# Mutations in a minibinder against a Hyphomicrobiales translational machinery protein

The target was a translational machinery protein from Hyphomicrobiales, possibly a single domain of it.

Target sequence: MQTQHAVAWLDHREAKVFFFDREQTEGVRLATALTHHQTHNKAGTIDGKRAQENQAFYNDIVGALQPAKEWLIVGPGSAKEELVKHIRSHHPRLEERIVGVEPADHPTEPQIVAHARKFFRAADRMLP

Starting binder, a helical design of 63 residues: DEIKTVLNELEFFIDNYGKIFRIVKELIKNGESKEEILFNIEALENAAKEIIFYTKELRELLQ

Computed backbone of the complex, before any changes:
Amino acid sequence: MQTQHAVAWLDHREAKVFFFDREQTEGVRLATALTHHQTHNKAGTIDGKRAQENQAFYNDIVGALQPAKEWLIVGPGSAKEELVKHIRSHHPRLEERIVGVEPADHPTEPQIVAHARKFFRAADRMLP
Amino acid sequence: DEIKTVLNELEFFIDNYGKIFRIVKELIKNGESKEEILFNIEALENAAKEIIFYTKELRELLQ
């Protein structure tokens, strides 16, 4: 049985991914926390290395999300848009899984989960 | 260029499978709940399906 829904909250430093059982809307299965490994700034910023580190961070998030069929992506600032652009460019077959991209300023984990449950209940009840 | 794209995606899912497998091994070693272990086994299965898909894509592009 495949997990139906996931939410990823991220900023430029970290991400949190939560899963919901497709038969139950209350379940939170695996909470995955990811930390962005940024350039250590040895002699100033090296743009090429920083871009590679950003891609690795976004790939880790995509890997965490990939078990789910539908993804809600939330977070403050531009990190969520950067993740969407990364997916469009590097994982185009997965872009269709993104069903929402919304701002969210540093919510608690229960707040992320509660919002995602509300979002997916509404999305599942939308008629064609 | 299509071949390079397929190779990159194949590598991504192979790496993803490996990461999840290590999680499964650790969960089993630590005696974690069967529910959590089975969730991660499903995640392995999903990654394996993608590996098979891109392997077939690679073969088709080389024919």

The site spanned the target's helical residues N59 to Q66 and H90 to R97, the loop around P67, the N-terminus, and strand residues F19 and R29. All structures and binding outcomes were computational predictions, and none was measured experimentally. Each round mutated the best binder so far, called the reference, and was compared with it.

## Round 1: F13L and F53Y

Predicted affinity fell sharply with F13L and F53Y, and no reliable complex was modelled. F13 in binder helix 1 had grazed target Q66 and L94, while F53 in helix 2 had rested against target R93. The pair removed one ring and added a hydroxyl to another, and this round could not separate their effects.

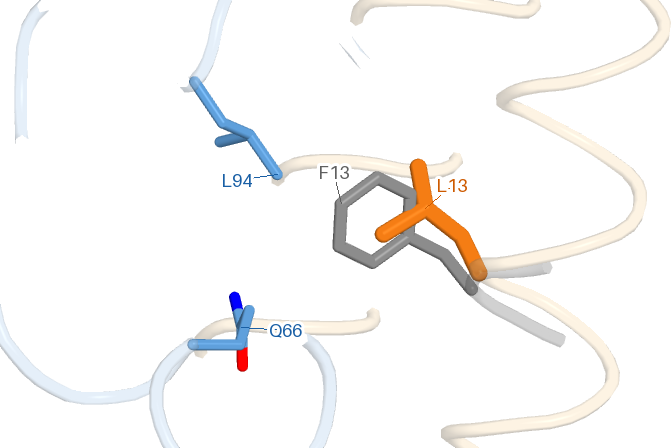
F13L beside target Q66 and L94, with the old side chain gray, the new one orange and target residues blue. Each close-up shows one of several predicted models, with close polar atoms joined by dashes; the text goes by what most predictions agree on, which may be fewer bonds.

## Round 2: E35Q

E35Q left predicted binding essentially unchanged. The helix 2 glutamate had formed a salt bridge with target R29, whereas neutral glutamine only brushed Q24 and R29. That charge pair therefore seemed dispensable. The starting design remained the reference.

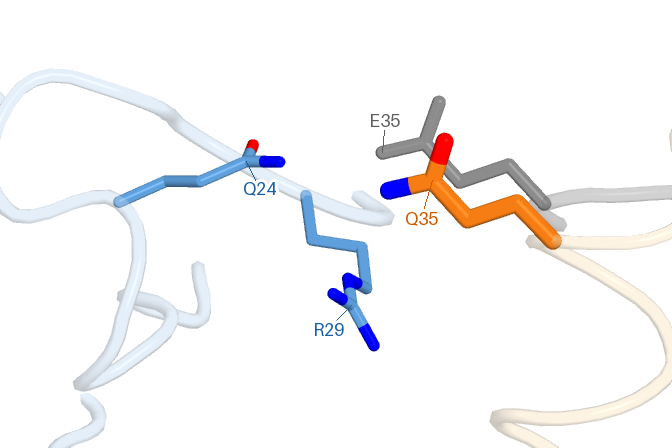
E35Q with target Q24 and R29.

## Round 3: F12S

F12S greatly reduced predicted binding and left the binder's placement uncertain. The helix 1 phenylalanine had lain against target N59, V62 and H91. Small, polar serine probably could not replace the broad nonpolar surface of the ring.

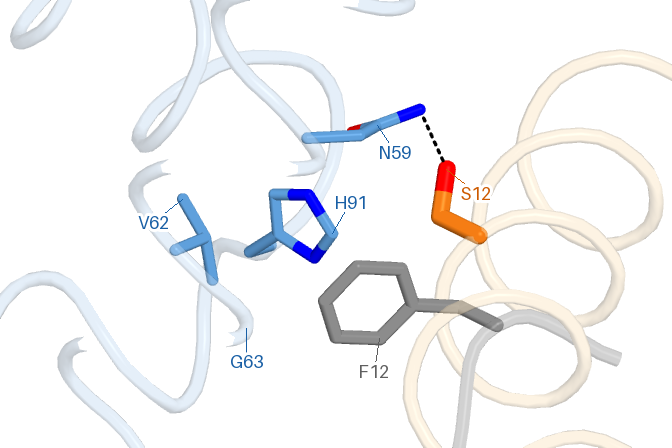
F12S with target N59, V62, G63 and H91.

## Round 4: E50L

With E50L, predicted affinity decreased steeply, and no dependable binding mode emerged. Leucine could not maintain the salt bridge from helix 2 to target R93, which suggested that this charge pair mattered more than the one at R29.

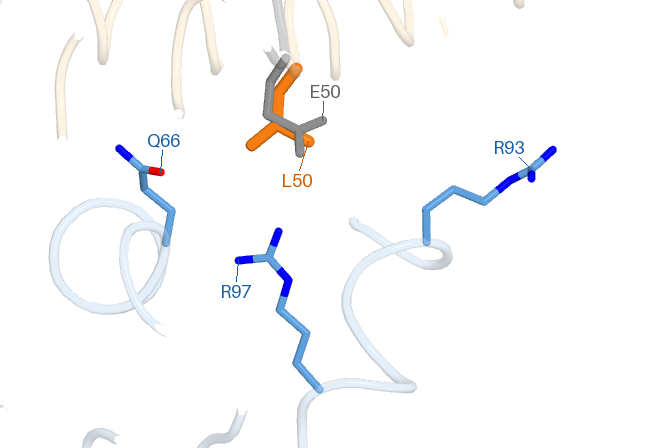
E50L with target Q66, R93 and R97.

## Round 5: F12I and K19R

Combining F12I and K19R caused a large fall in predicted affinity, again without a reliable complex. Arginine kept the positive charge with which binder K19 had paired with target D60, while isoleucine replaced a flat ring with a branched chain. Given round 3, loss of the ring was the likelier cause, although it was not isolated.

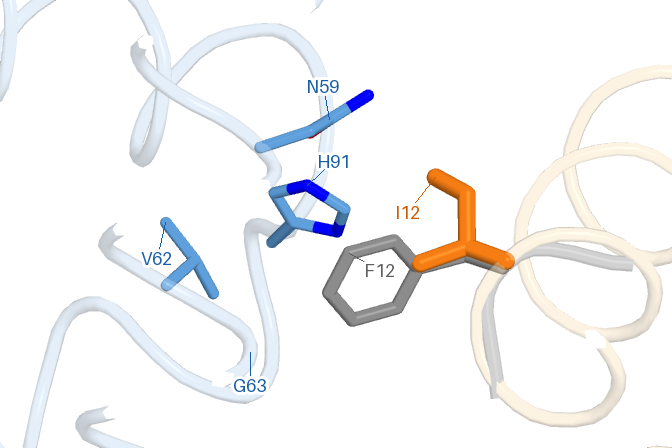
F12I, laid onto the earlier design's pose, with target N59, V62, G63 and H91.

## Round 6: N46D

N46D improved predicted binding. The helix 2 asparagine had made only marginal contact with target Q2, Q66 and P67. Aspartate formed a hydrogen bond with Q66 and salt bridges with K69 and R97, so the gain plausibly came from placing a negative charge near two positive side chains. Binder F12 also gained contact with target G63, and F39 shifted from target T3 to Q4. This variant became the reference.

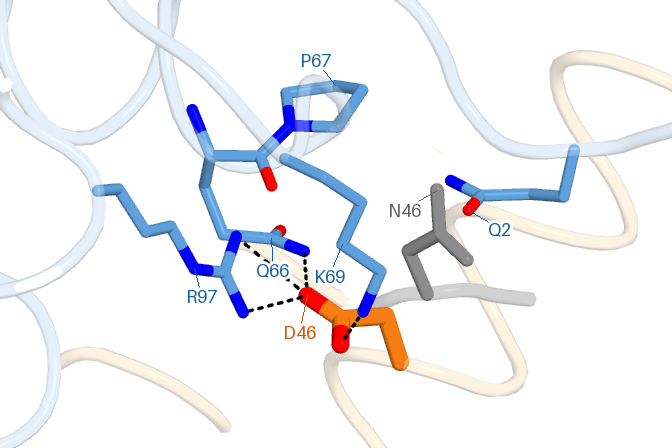
N46D with target Q2, Q66, P67, K69 and R97.

## Round 7: I20E

Predicted affinity dropped markedly with I20E. The helix 1 isoleucine had lightly touched target Q66 and P67, and glutamate kept only the faint P67 contact. Binder N16 also lost its packing and backbone hydrogen bond with target G63. These changes seemed small for such a loss; a charge in place of a hydrophobic side chain may have disturbed how the helix sat.

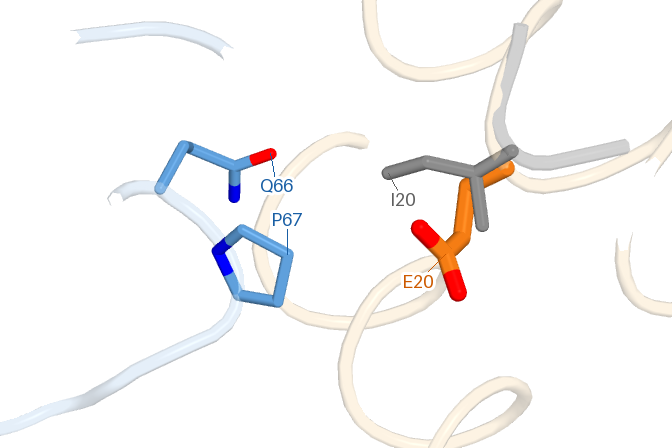
I20E with target Q66 and P67.

## Round 8: Y54L

Y54L reduced predicted binding. The helix 2 tyrosine had leaned against target R93, whereas leucine made no consistent contact with the target. An aromatic face can lie along an arginine side chain, and the shorter leucine apparently could not do the same here.

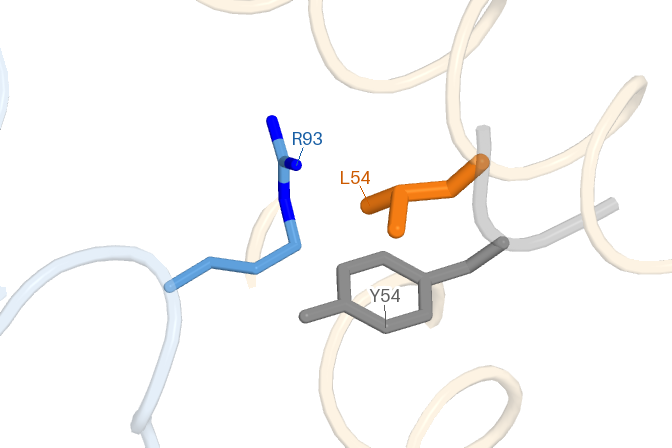
Y54L with target R93.

## Round 9: F12N and F13A

Together, F12N and F13A lowered predicted affinity drastically, and the complex could not be modelled with confidence. In the reference, F12 covered target N59, V62, G63 and H91, and F13 contacted L94. Removing both rings presumably cost helix 1 much of its hydrophobic footing, though their shares were unresolved.

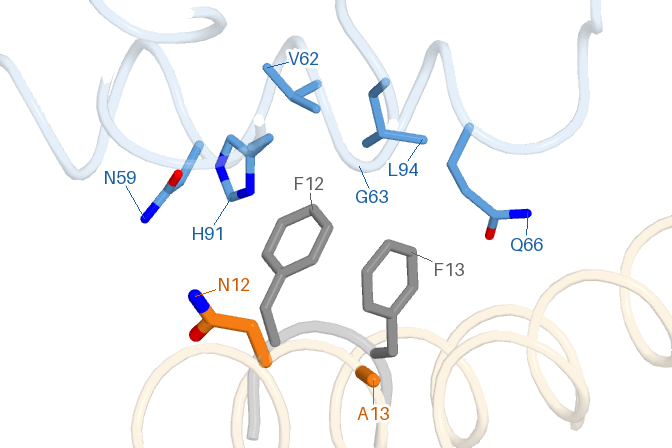
F12N and F13A, laid onto the earlier design's pose, with target N59, V62, G63, Q66, H91 and L94.

## Round 10: F39V

Predicted binding held steady with F39V. The helix 2 phenylalanine had contacted target Q4, F19 and P67, whereas valine contacted M1, and binder E50 gained packing against target R93. The ring appeared replaceable in this background, but the mutation was not carried forward.

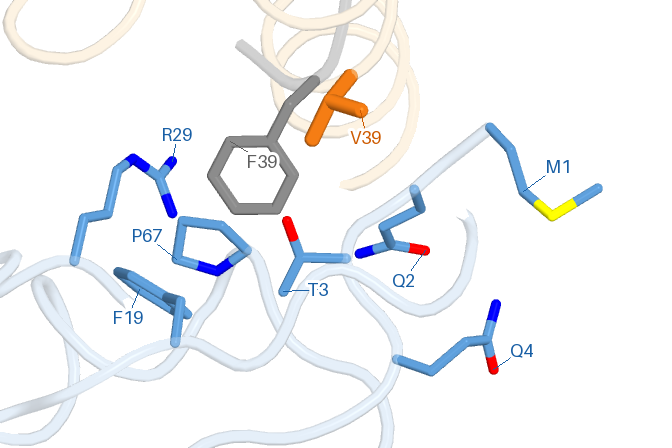
F39V with target M1, Q2, T3, Q4, F19, R29 and P67.

## Round 11: E9R and N16S

E9R with N16S, both in helix 1, made no appreciable difference to predicted affinity. E9 had packed against and hydrogen-bonded to target H91; arginine instead bonded to the backbone of S89 and H90 and contacted P92. Serine kept the hydrogen bond from position 16 to target Q66 but lost G63, while binder E50 added packing against R93. Gains and losses may have offset each other, and the reference stood.

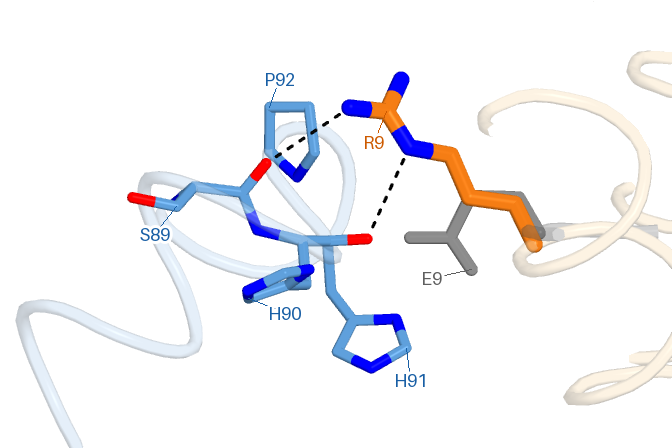
E9R with target S89, H90, H91 and P92.

## Round 12: E36D and F39Y

Predicted affinity decreased with E36D and F39Y in helix 2. Either acid at position 36 only skimmed target R29. Tyrosine kept the Q4 contact and added a hydrogen bond to it, but lost target F19 and P67. Although E50 gained packing against R93, binder N16 lost its hydrogen bonds to target G63 and Q66. The new bond at Q4 may have come at the expense of the fit elsewhere, but neither mutation was tested alone.

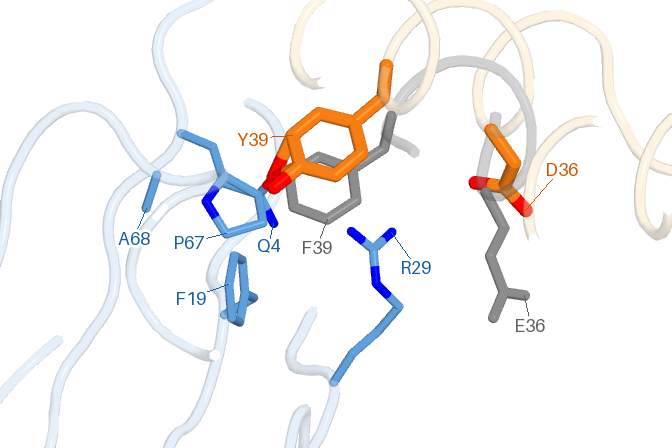
F39Y and E36D with target Q4, F19, R29, P67 and A68.

## Round 13: E50D

E50D severely reduced predicted binding, leaving no trustworthy model of the complex. Aspartate retained the charge that had paired with target R93 but was one methylene shorter. Taken with E50L, this suggested that the position needed both the charge and the reach of glutamate.

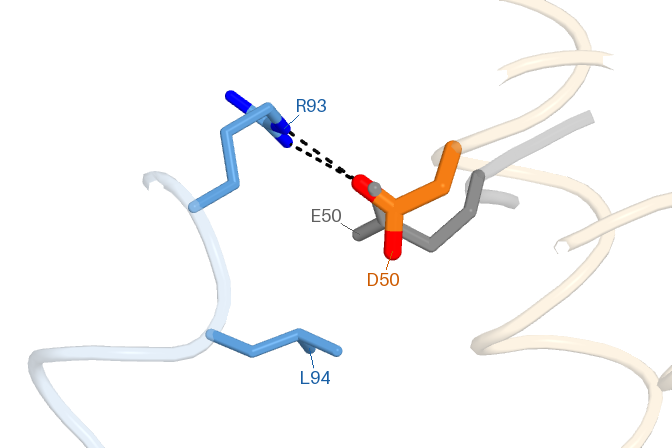
E50D with target R93 and L94.

## Round 14: F39I

After F39I, predicted affinity was about the same. Isoleucine retained target Q4 but gave up F19 and P67, and binder E50 again gained packing against R93. Like valine, this β-branched residue was tolerated without benefit, so the N46D design remained the reference.

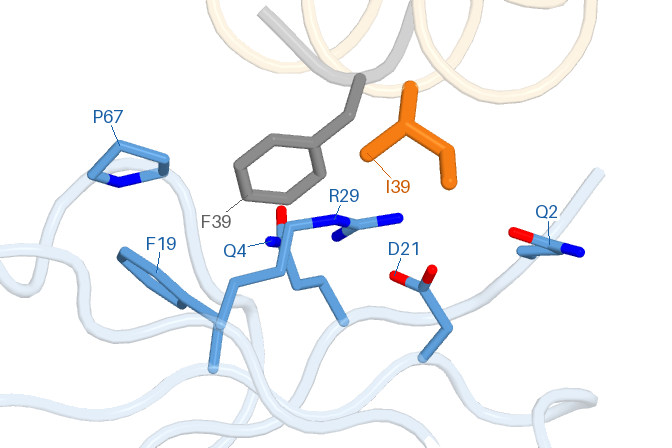
F39I with target Q2, Q4, F19, D21, R29 and P67.

## Round 15: F39S and A43W

A large decrease in predicted affinity followed F39S and A43W, and the binder's position became unreliable. Both original helix 2 residues had contacted target P67. Tryptophan may have been too bulky for the space alanine occupied, serine may have offered too little nonpolar surface, or both.

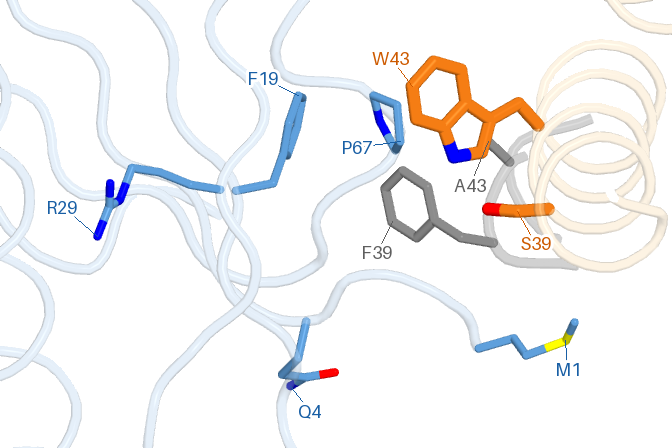
F39S and A43W with target M1, Q4, F19, R29 and P67.

## Round 16: N40Y and F53Y

Predicted affinity rose substantially with N40Y and F53Y in helix 2. N40 had made no persistent target contact, and Y40 only grazed target F19. Y53 lay against R93 as phenylalanine had, while binder F39 moved from target Q4 back to T3. These contacts did not explain the size of the gain, and neither mutation could take sole credit. The result did point to F13L as the likelier problem in round 1, although the backgrounds differed. This variant became the reference.

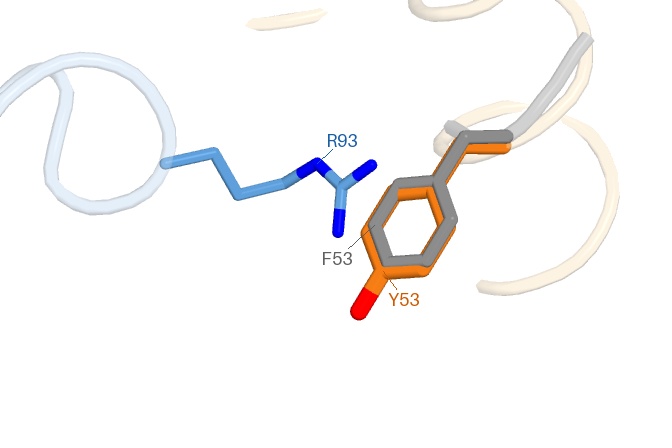
F53Y with target R93.

## Round 17: F39L

F39L sharply reduced predicted binding and was not kept. Phenylalanine had contacted target T3, F19 and P67, whereas leucine contacted only Q4. Isoleucine had made that same single contact without penalty, so contacts alone did not account for the loss. Side-chain shape or the new background, with Y40 adjacent, may have mattered.

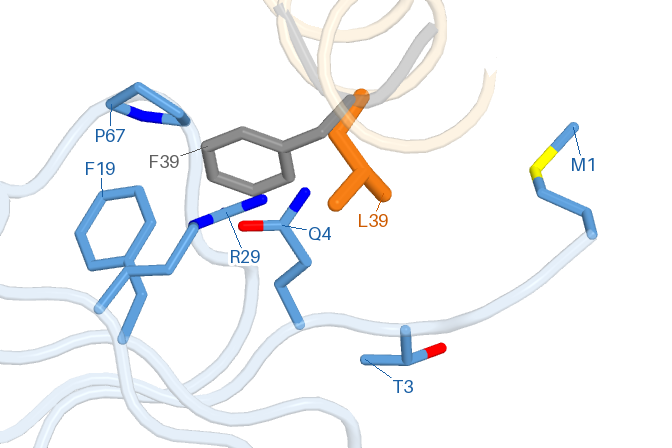
F39L with target M1, T3, Q4, F19, R29 and P67.

## The resulting design and the target's preferences

The best design came from round 16 and carried N40Y, N46D and F53Y. Its predicted binding was greatly improved over the start, and its interface was modelled with confidence.

Final sequence: DEIKTVLNELEFFIDNYGKIFRIVKELIKNGESKEEILFYIEALEDAAKEIIYYTKELRELLQ

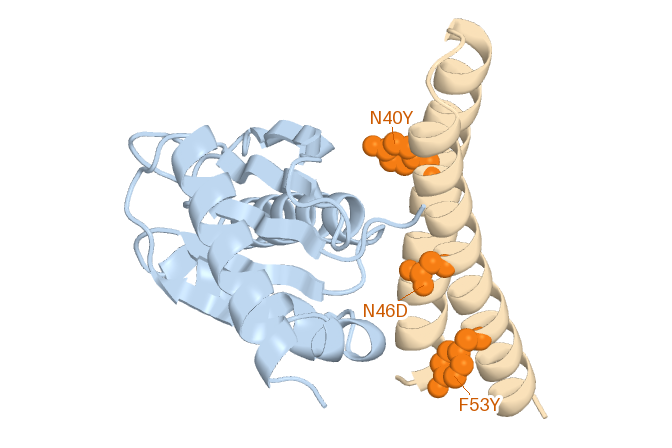
The whole final complex, with the target pale blue, the binder pale orange and the side chains that differ from the start as orange spheres.

On binder helix 1, the predictions favored phenylalanine at position 12, against target N59, V62, G63 and H91, and at position 13, against L94, although F13 was only mutated in pairs. Hydrophobic I20 was preferred to glutamate. The polar contacts from positions 9 and 16 were more flexible, tolerating one joint substitution.

On helix 2, they favored acids matched to the target's basic residues: aspartate at 46 for K69, R97 and polar Q66, and glutamate at 50 for R93. Aromatic residues at 53 and 54 also lay against R93, and Y53 was favored as a pair with Y40. Near target P67, the safest choices were a small residue at 43 and phenylalanine at 39, though valine and isoleucine at 39 had been tolerated in an earlier background. The salt bridge to target R29 appeared optional.

The predictions argued against removing the rings at 12, 13 or 54, shortening or neutralizing E50, placing an acid at 20, combining a small polar residue at 39 with a bulky one at 43, or using leucine at 39 in the final background.